Scientist: The target is a putative bacterial pterin-4-alpha-carbinolamine dehydratase, with this sequence: MANKLSNDEIQAGLRALPGWSLVEGRIEKVFSFGTYADGVAFAVKVAMAAEKADHHPDSLEILWGKVKVAYVTHSAGGVTKLDLEQAAKVDTLA

The starting design is a 65-residue minibinder: SSVEVTRRELENGYEMELYDKEDDDSMKVVVEPDPDGDPSPEMRELMMLVLELIMLLFLRRRRRR

This is the structural model for those sequences.
């Protein structure tokens, strides 16, 4: 389906995604919130967007005042355009 | 069903892994509210409800074919 991107292609995509970075083979970002409840609400929005897109995060960590979201496409063996597209979508939910 | 759900209690929260055997795909969810305190019974209930909601969304995604 989606093809694994080269490191250069990932970095080019990340230039349009402030706060997202490539870490240990995944793209990830930490979102900060003034209350724990706001972080929970954001995480639920991310899960709903993932269900709609049929492409979920690799991990979703709901921490104290922070939510960490990570994407990779396991079937492709790396980060794909779908991961970059979902990262952009997730930014709109914050 | 082809989805395995694993839950683990953390020091101050919970972790859930959703593993789809058919697709060989997984998602990990962590809920850790207060790093310095024991969660109240109400907070523990909230954390479990959040995990269940995310699990149900994951399962419904698979059913949409």
């Amino acid at each position: 389906m989606a093809n694994k991107l080269s490191n250069d292609e990932i970095q080019a995509g990340l230039r349009a995604l402030p706060g997202w970075s490539l870490v240990e083979g995944r793209i990830e970002k930490v979102f900060s919130f003034g209350t724990y409840a706001d972080g929970v609400a954001f995480a639920v929005k991310v899960a709903m967007a993932a269900e709609k897109a049929d492409h979920h995060p690799d991990s979703l960590e709901i921490l104290w005042g922070k939510v960490k979201v990570a994407y990779v496409t396991h079937s492709a063996g790396g980060v794909t355009k779908l991961d970059l597209e979902q990262a952009a979508k997730v930014d709109t939910l914050a | 069903s082809s989805v395995e759900v694993t839950r683990r209690e953390l020091e101050n929260g919970y972790e859930m892994e959703l593993y789809d055997k058919e697709d060989d795909d997984s998602m990990k969810v962590v809920v850790e509210p207060d790093p310095d305190g024991d969660p109240s019974p109400e907070m523990r209930e909230l954390m479990m409800l959040v995990l269940e909601l995310i699990m149900l969304l994951f399962l419904r995604r698979r059913r949409r074919r």

Where do they meet?

Colleague: The binder's third strand pairs with the target backbone from Asp58 to Trp64. Its helix lies across target Tyr36, Val44, Ala47 and Met48, then reaches a polar patch of Glu51, Asp54 and His56. All structures and binding effects here are computed predictions, with no experimental measurements behind them.

Scientist: What does Val30Leu do? That binder strand residue pairs with target Leu60 and Ile62 and rests against Glu61.

Colleague: The mutant ranks about level, so the starting sequence remains the working design. Leucine keeps those contacts, plausibly because backbone pairing depends little on this side chain. Elsewhere, binder Arg60 gains a salt bridge to target Glu51, while binder Glu32 loses its backbone hydrogen bond to target Trp64.

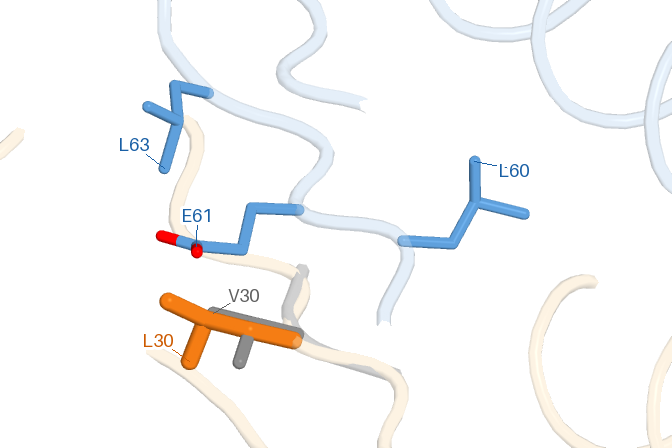
Val30Leu beside target Leu60, Glu61 and Leu63, with the old side chain gray, the new one orange and target residues blue. Throughout, dashed lines are the polar contacts of just the one model drawn; the text follows the consensus of the predictions, so the two can differ.

Scientist: And Ile54Ser, where the binder helix sits against target Ala47?

Colleague: It underperforms in silico. Serine finds no lasting contact, and binder Leu57 loses target Met48. A small hydroxyl side chain probably cannot cover this nonpolar surface as isoleucine does.

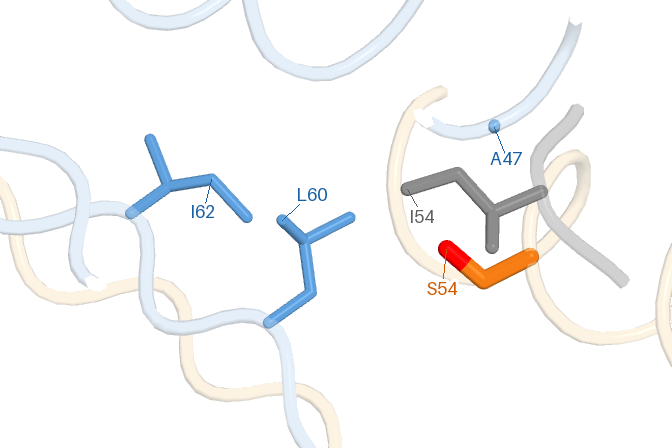
Ile54Ser with target Ala47, Leu60 and Ile62.

Scientist: One turn along, binder Phe58 leans on target His56. What about Phe58Leu?

Colleague: That ranks lower. Leucine has no steady partner, although binder Asp25 picks up target His74. Leucine is still hydrophobic, so the ring's reach or flat shape seems to matter against the histidine.

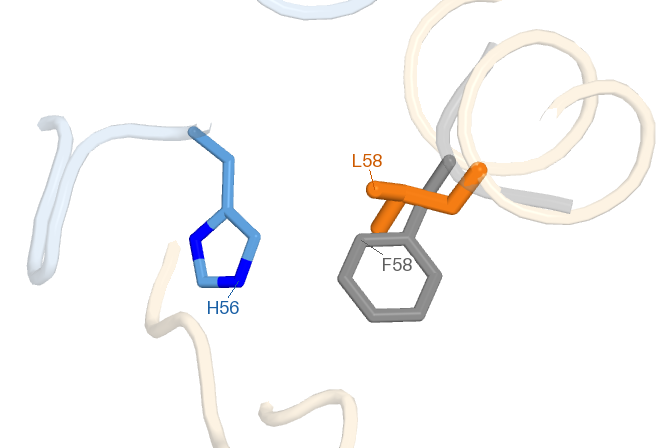
Phe58Leu with target His56.

Scientist: Arg61, also in the binder helix, touches target Glu51 and forms a salt bridge with Asp54. How does Arg61Ala fare?

Colleague: It ranks far higher and becomes the working design. Alanine keeps the Glu51 contact and gives up Asp54, while binder Arg60 now lies against target Glu51 in a salt bridge. Removing a long side chain may ease crowding in this arginine-rich stretch. The new bridge alone is an unlikely explanation, since it also appears with Val30Leu.

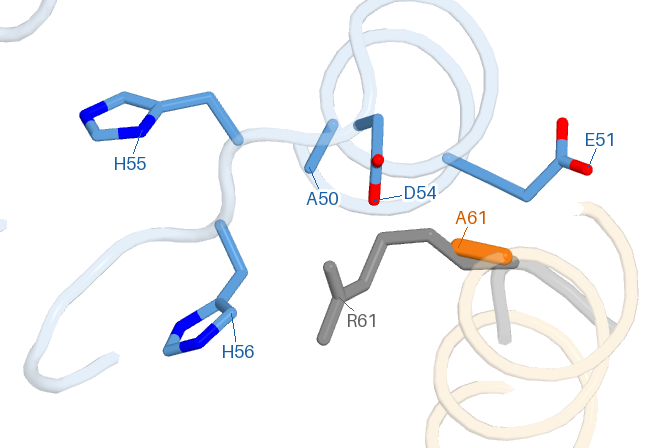
Arg61Ala with target Glu51, Asp54 and His56.

Scientist: With Ala61 in place, what does Leu57Ala do? That helix leucine spans target Ala47, Met48 and Glu51.

Colleague: It is predicted to destabilize the complex severely. Alanine reaches only Glu51, and a new contact between binder Val50 and target Val40 does not compensate. The likely cost is lost nonpolar packing between the helices.

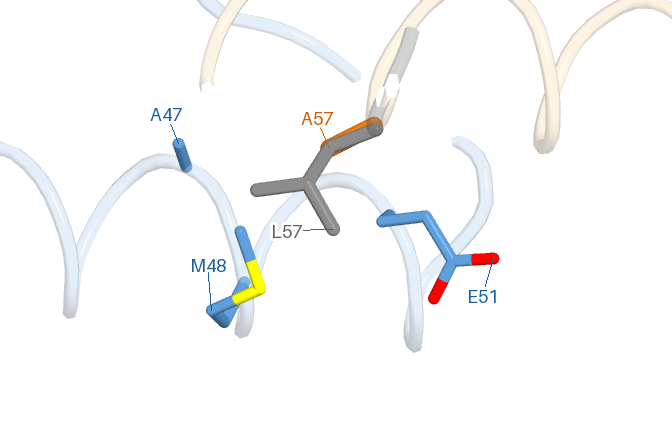
Leu57Ala with target Ala47, Met48 and Glu51.

Scientist: And Leu57Lys, putting a longer side chain against those same residues?

Colleague: It ranks far lower. The binder's placement is too uncertain to describe new contacts. My inference from the leucine's surroundings is that a charged group is poorly tolerated against target Ala47 and Met48, even with Glu51 nearby.

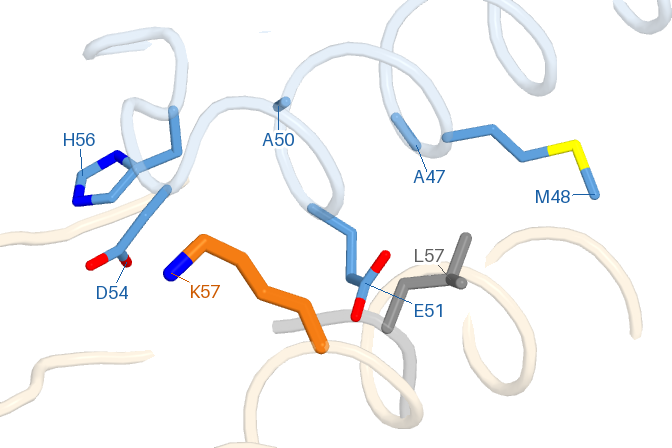
Leu57Lys laid onto the earlier design's pose, near target Ala47, Met48 and Glu51.

Scientist: Back on the binder strand, Asp25 hydrogen-bonds to target His56. What happens with Asp25Tyr?

Colleague: The mutant underperforms badly in silico, and no reliable binding arrangement emerges. A bulky ring may be unable to reproduce the short carboxylate's hydrogen bond, but there are no trustworthy contacts to check that against.

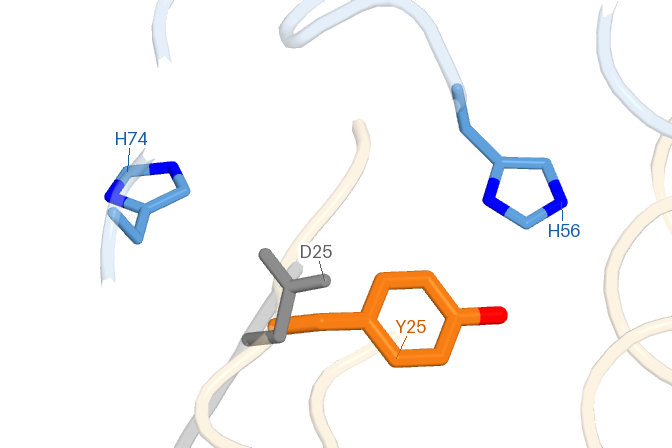
Asp25Tyr with target His56 and His74.

Scientist: What about Met27Ile/Phe58Val? The strand methionine covers target His56, Pro57 and Leu60, and the helix phenylalanine also meets His56.

Colleague: Together they rank far lower. Both new residues touch His56, and Ile27 keeps Pro57 but misses Leu60. Among other shifts, binder Arg62 loses its hydrogen bond to target His56, and binder Ala61 trades target Glu51 for Asp54. Shorter, branched side chains may fill this space poorly, though the blame cannot be divided between the mutations.

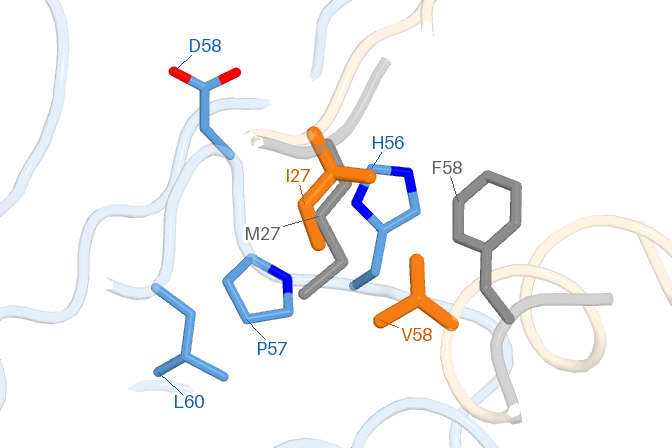
Met27Ile/Phe58Val with target His56, Pro57, Asp58 and Leu60.

Scientist: How about Ser26Asn/Leu57Tyr? The strand serine only grazes target His56, Pro57, Asp58 and His74, while the leucine has its Ala47, Met48 and Glu51 contacts.

Colleague: The pair is predicted to destabilize the complex greatly. Yet Asn26 hydrogen-bonds to target His74, and Tyr57 retains the leucine's partners. Farther along, binder Arg64 loses its hydrogen bond to the target Glu51 backbone, and binder Arg65 stops packing against target Asp54. Added bulk might displace the helix end, but either mutation could be responsible.

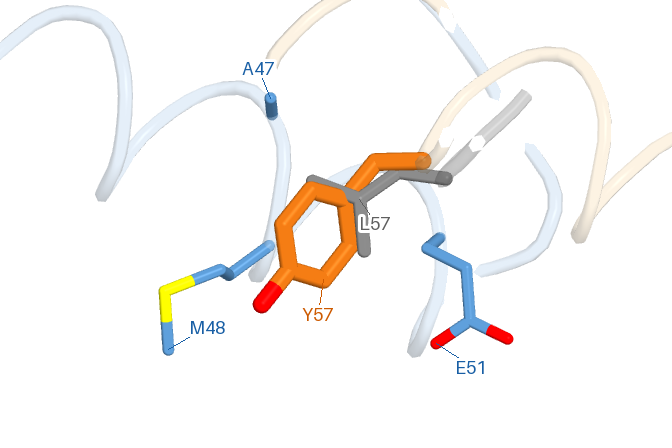
Leu57Tyr with target Ala47, Met48 and Glu51.

Scientist: And Ser26Thr alone, at that lightly touching position?

Colleague: It also ranks far lower. Threonine settles against target His74, and some packing appears elsewhere, but binder Glu32 loses its backbone bond to target Trp64, and binder Pro33 and Arg60 lose packing against target Tyr36 and Glu51, respectively. Perhaps anything larger than serine shifts the strand, though the contacts do not clearly explain so large a drop.

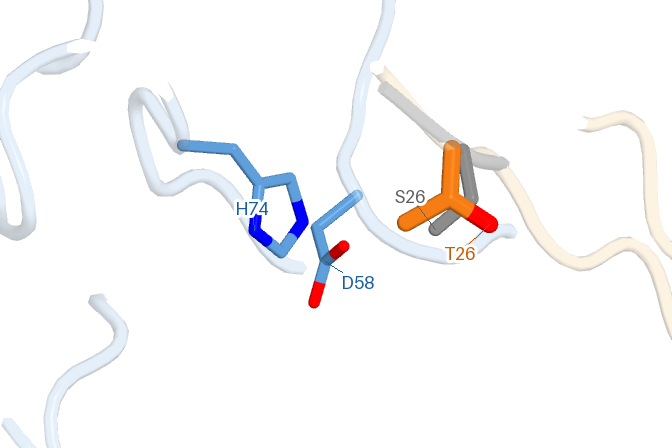
Ser26Thr with target Asp58 and His74.

Scientist: In the loop after the strand, binder Asp34 lies against target Trp64. What does Asp34Arg do?

Colleague: The ranking is essentially unchanged, so the mutation is not kept. Arginine rests on the same tryptophan, suggesting that this contact tolerates either charge.

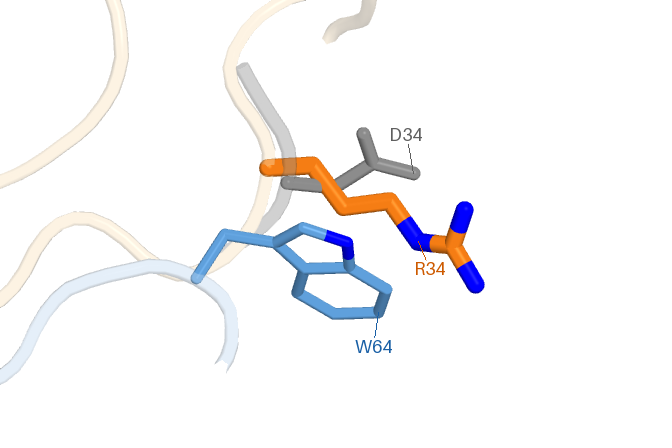
Asp34Arg with target Trp64.

Scientist: At the binder's tip, Arg65 packs against target Asp54 and forms a salt bridge with it. What about Arg65Tyr?

Colleague: It underperforms by a wide margin in silico. Tyrosine makes no persistent contact, and target Glu51 loses both packing from binder Arg60 and the hydrogen bond from binder Arg64 to its backbone. The terminal positive charge probably helps hold this whole end against the acidic patch.

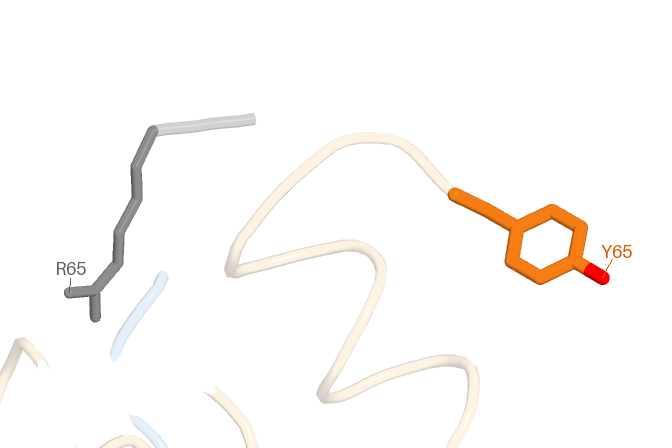
Arg65Tyr with the old binder laid onto the new pose and no target residue close enough to draw.

Scientist: Returning to the aspartate beside target Trp64, how does Asp34Lys do?

Colleague: It ranks higher and joins Ala61 in the working design. Lysine still touches Trp64. Binder Glu32 exchanges its backbone bond with that residue for one with target Tyr36 and gains packing against target Leu63, while binder Pro33 eases off Tyr36. This local rearrangement may be the benefit. Positive charge alone cannot explain it, given the arginine result.

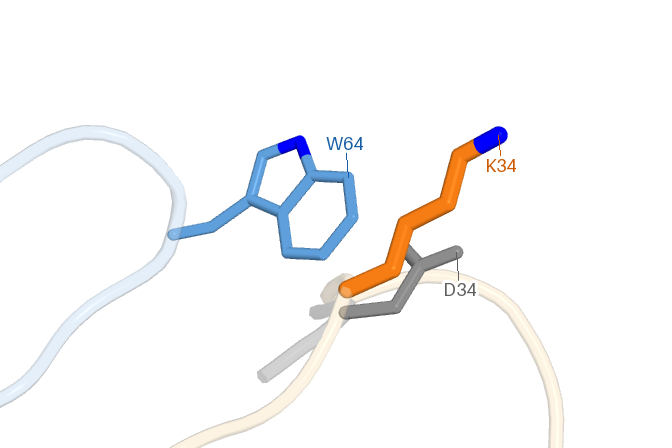
Asp34Lys with target Trp64.

Scientist: Met47 in the binder helix just brushes target Tyr36. What happens with Met47Gln?

Colleague: The mutant ranks lower. Glutamine brushes Tyr36 just as lightly, and the only contact lost is distant, the packing of binder Arg65 against target Asp54. The contacts offer no clear explanation.

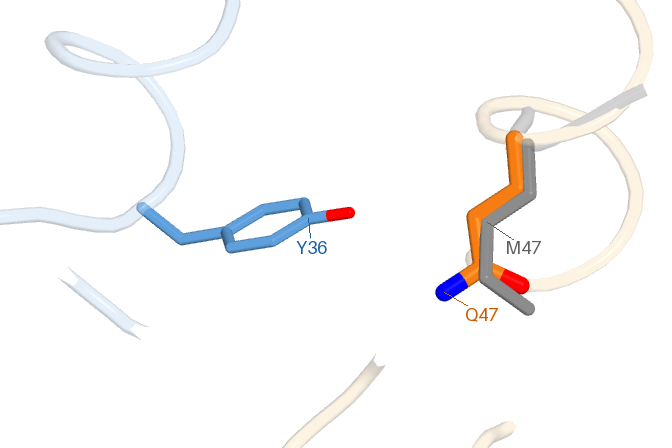
Met47Gln with target Tyr36.

Scientist: And Lys28Arg/Pro33Gly? The strand lysine pairs through its backbone with target Asp58 and Leu60, and the loop proline now only skims target Tyr36 and Trp64.

Colleague: The pair is predicted to stabilize the complex, and both mutations enter the working design. Arg28 preserves the pairing and adds a salt bridge to target Glu61, while Gly33 stays marginal. The bridge could reinforce the paired strands, and glycine could relax the loop, but neither mutation is tested alone.

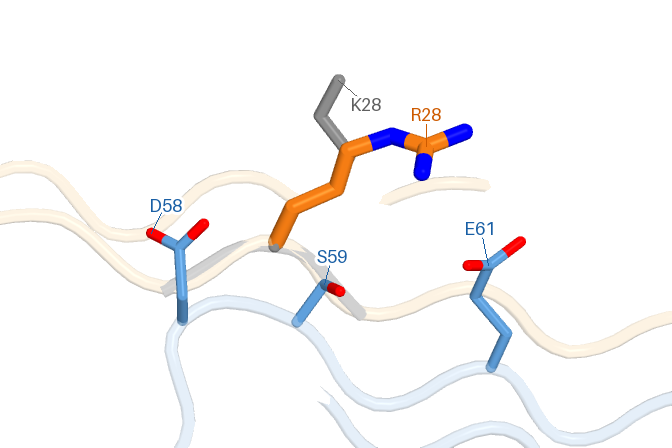
Lys28Arg with target Asp58, Ser59 and Glu61.

Scientist: Binder Glu32, at the strand's end, makes backbone hydrogen bonds to target Tyr36 and Ile62 and touches Leu63. What does Glu32Gln change?

Colleague: It ranks about the same, so glutamate stays. Glutamine keeps the hydrogen bonds and loses Leu63, which suggests that the backbone matters more here than the charge or that packing.

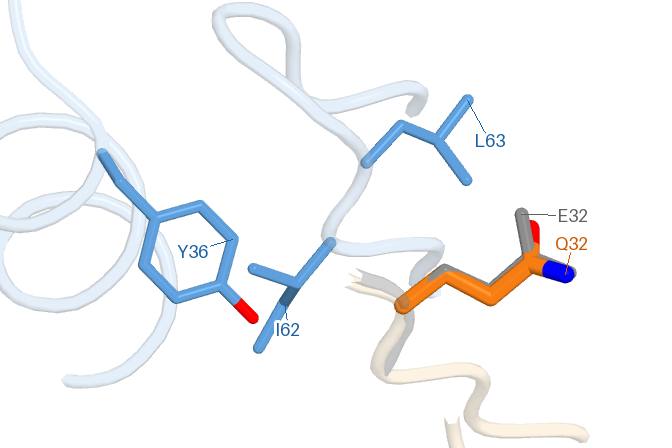
Glu32Gln with target Tyr36, Ile62 and Leu63.

Scientist: What about Lys34Glu, reversing the charge next to target Trp64?

Colleague: The prediction is about even, and lysine is retained. Glutamate also lies against the ring. Both side chains have methylene groups to offer it, which may count for more than the charge at their tips.

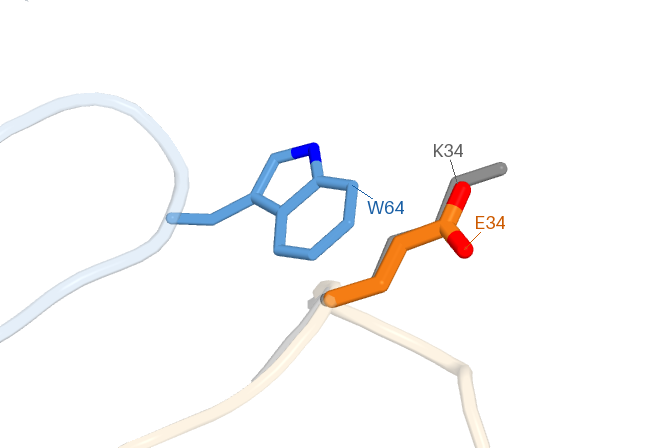
Lys34Glu with target Trp64.

Scientist: And Glu32Asp/Ala61Leu? The glutamate meets target Tyr36, Ile62 and Leu63, and the helix alanine touches target Glu51.

Colleague: That mutant underperforms in silico. Asp32 keeps the backbone bonds but loses Leu63. Leu61 spreads over target Glu51, Asp54, His55 and His56, while binder Arg62 loses its bond to His56 and binder Arg65 its packing against Asp54. Since Glu32Gln sheds Leu63 harmlessly, I suspect crowding by the leucine, although the pair does not isolate it.

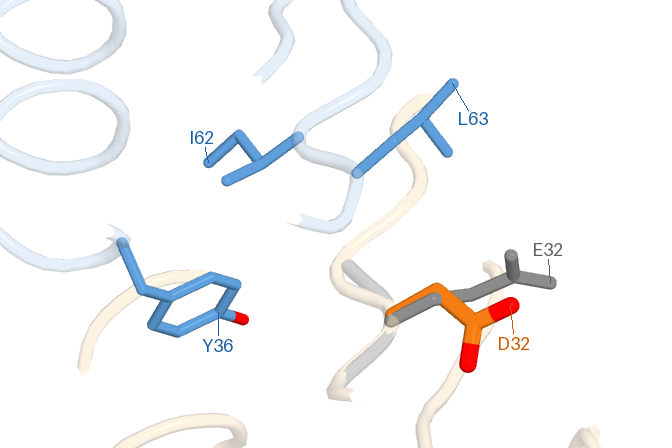
Glu32Asp with target Tyr36, Ile62 and Leu63.

Scientist: Which design comes out best overall?

Colleague: The one carrying Lys28Arg/Pro33Gly/Asp34Lys/Arg61Ala. It ranks far higher than the start, and its interface is predicted with confidence. Its sequence is: SSVEVTRRELENGYEMELYDKEDDDSMRVVVEGKPDGDPSPEMRELMMLVLELIMLLFLRARRRR

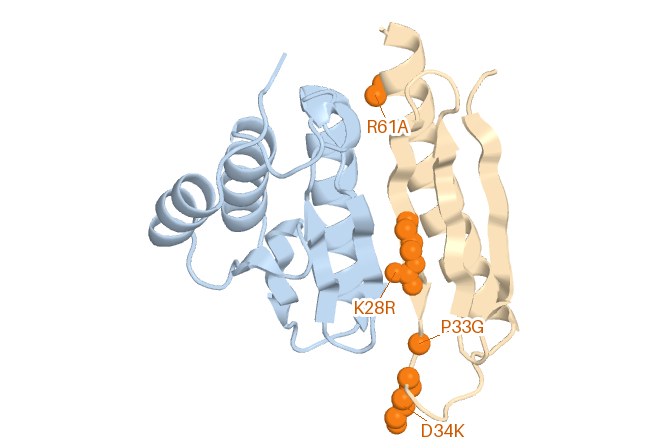
The whole final complex, with the target pale blue, the binder pale orange and side chains that differ from the start as orange spheres.

Scientist: So what does this target want from a binder?

Colleague: The predictions favor a strand whose positions 28, 30 and 32 pair with the backbone of target Asp58, Leu60 and Ile62. Beside it, they favor nonpolar binder residues, Ile54 and Leu57, over the patch around target Ala47 and Met48. Target His56 is best surrounded by the binder's hydrogen-bonding Asp25, flexible Met27 and aromatic Phe58. The acidic target residues Glu51 and Asp54 suit binder arginines at 60, 64 and 65, with a small alanine at 61. Binder Arg28 with Gly33 is favored as a pair, and position 34 accepts either charge against target Trp64, with lysine ahead of aspartate.

The predictions argue against small or charged replacements in the nonpolar patch, a bulky ring at binder position 25, enlarging Ser26, swapping Met47 for glutamine, or giving up the ring at 58 or the terminal arginine.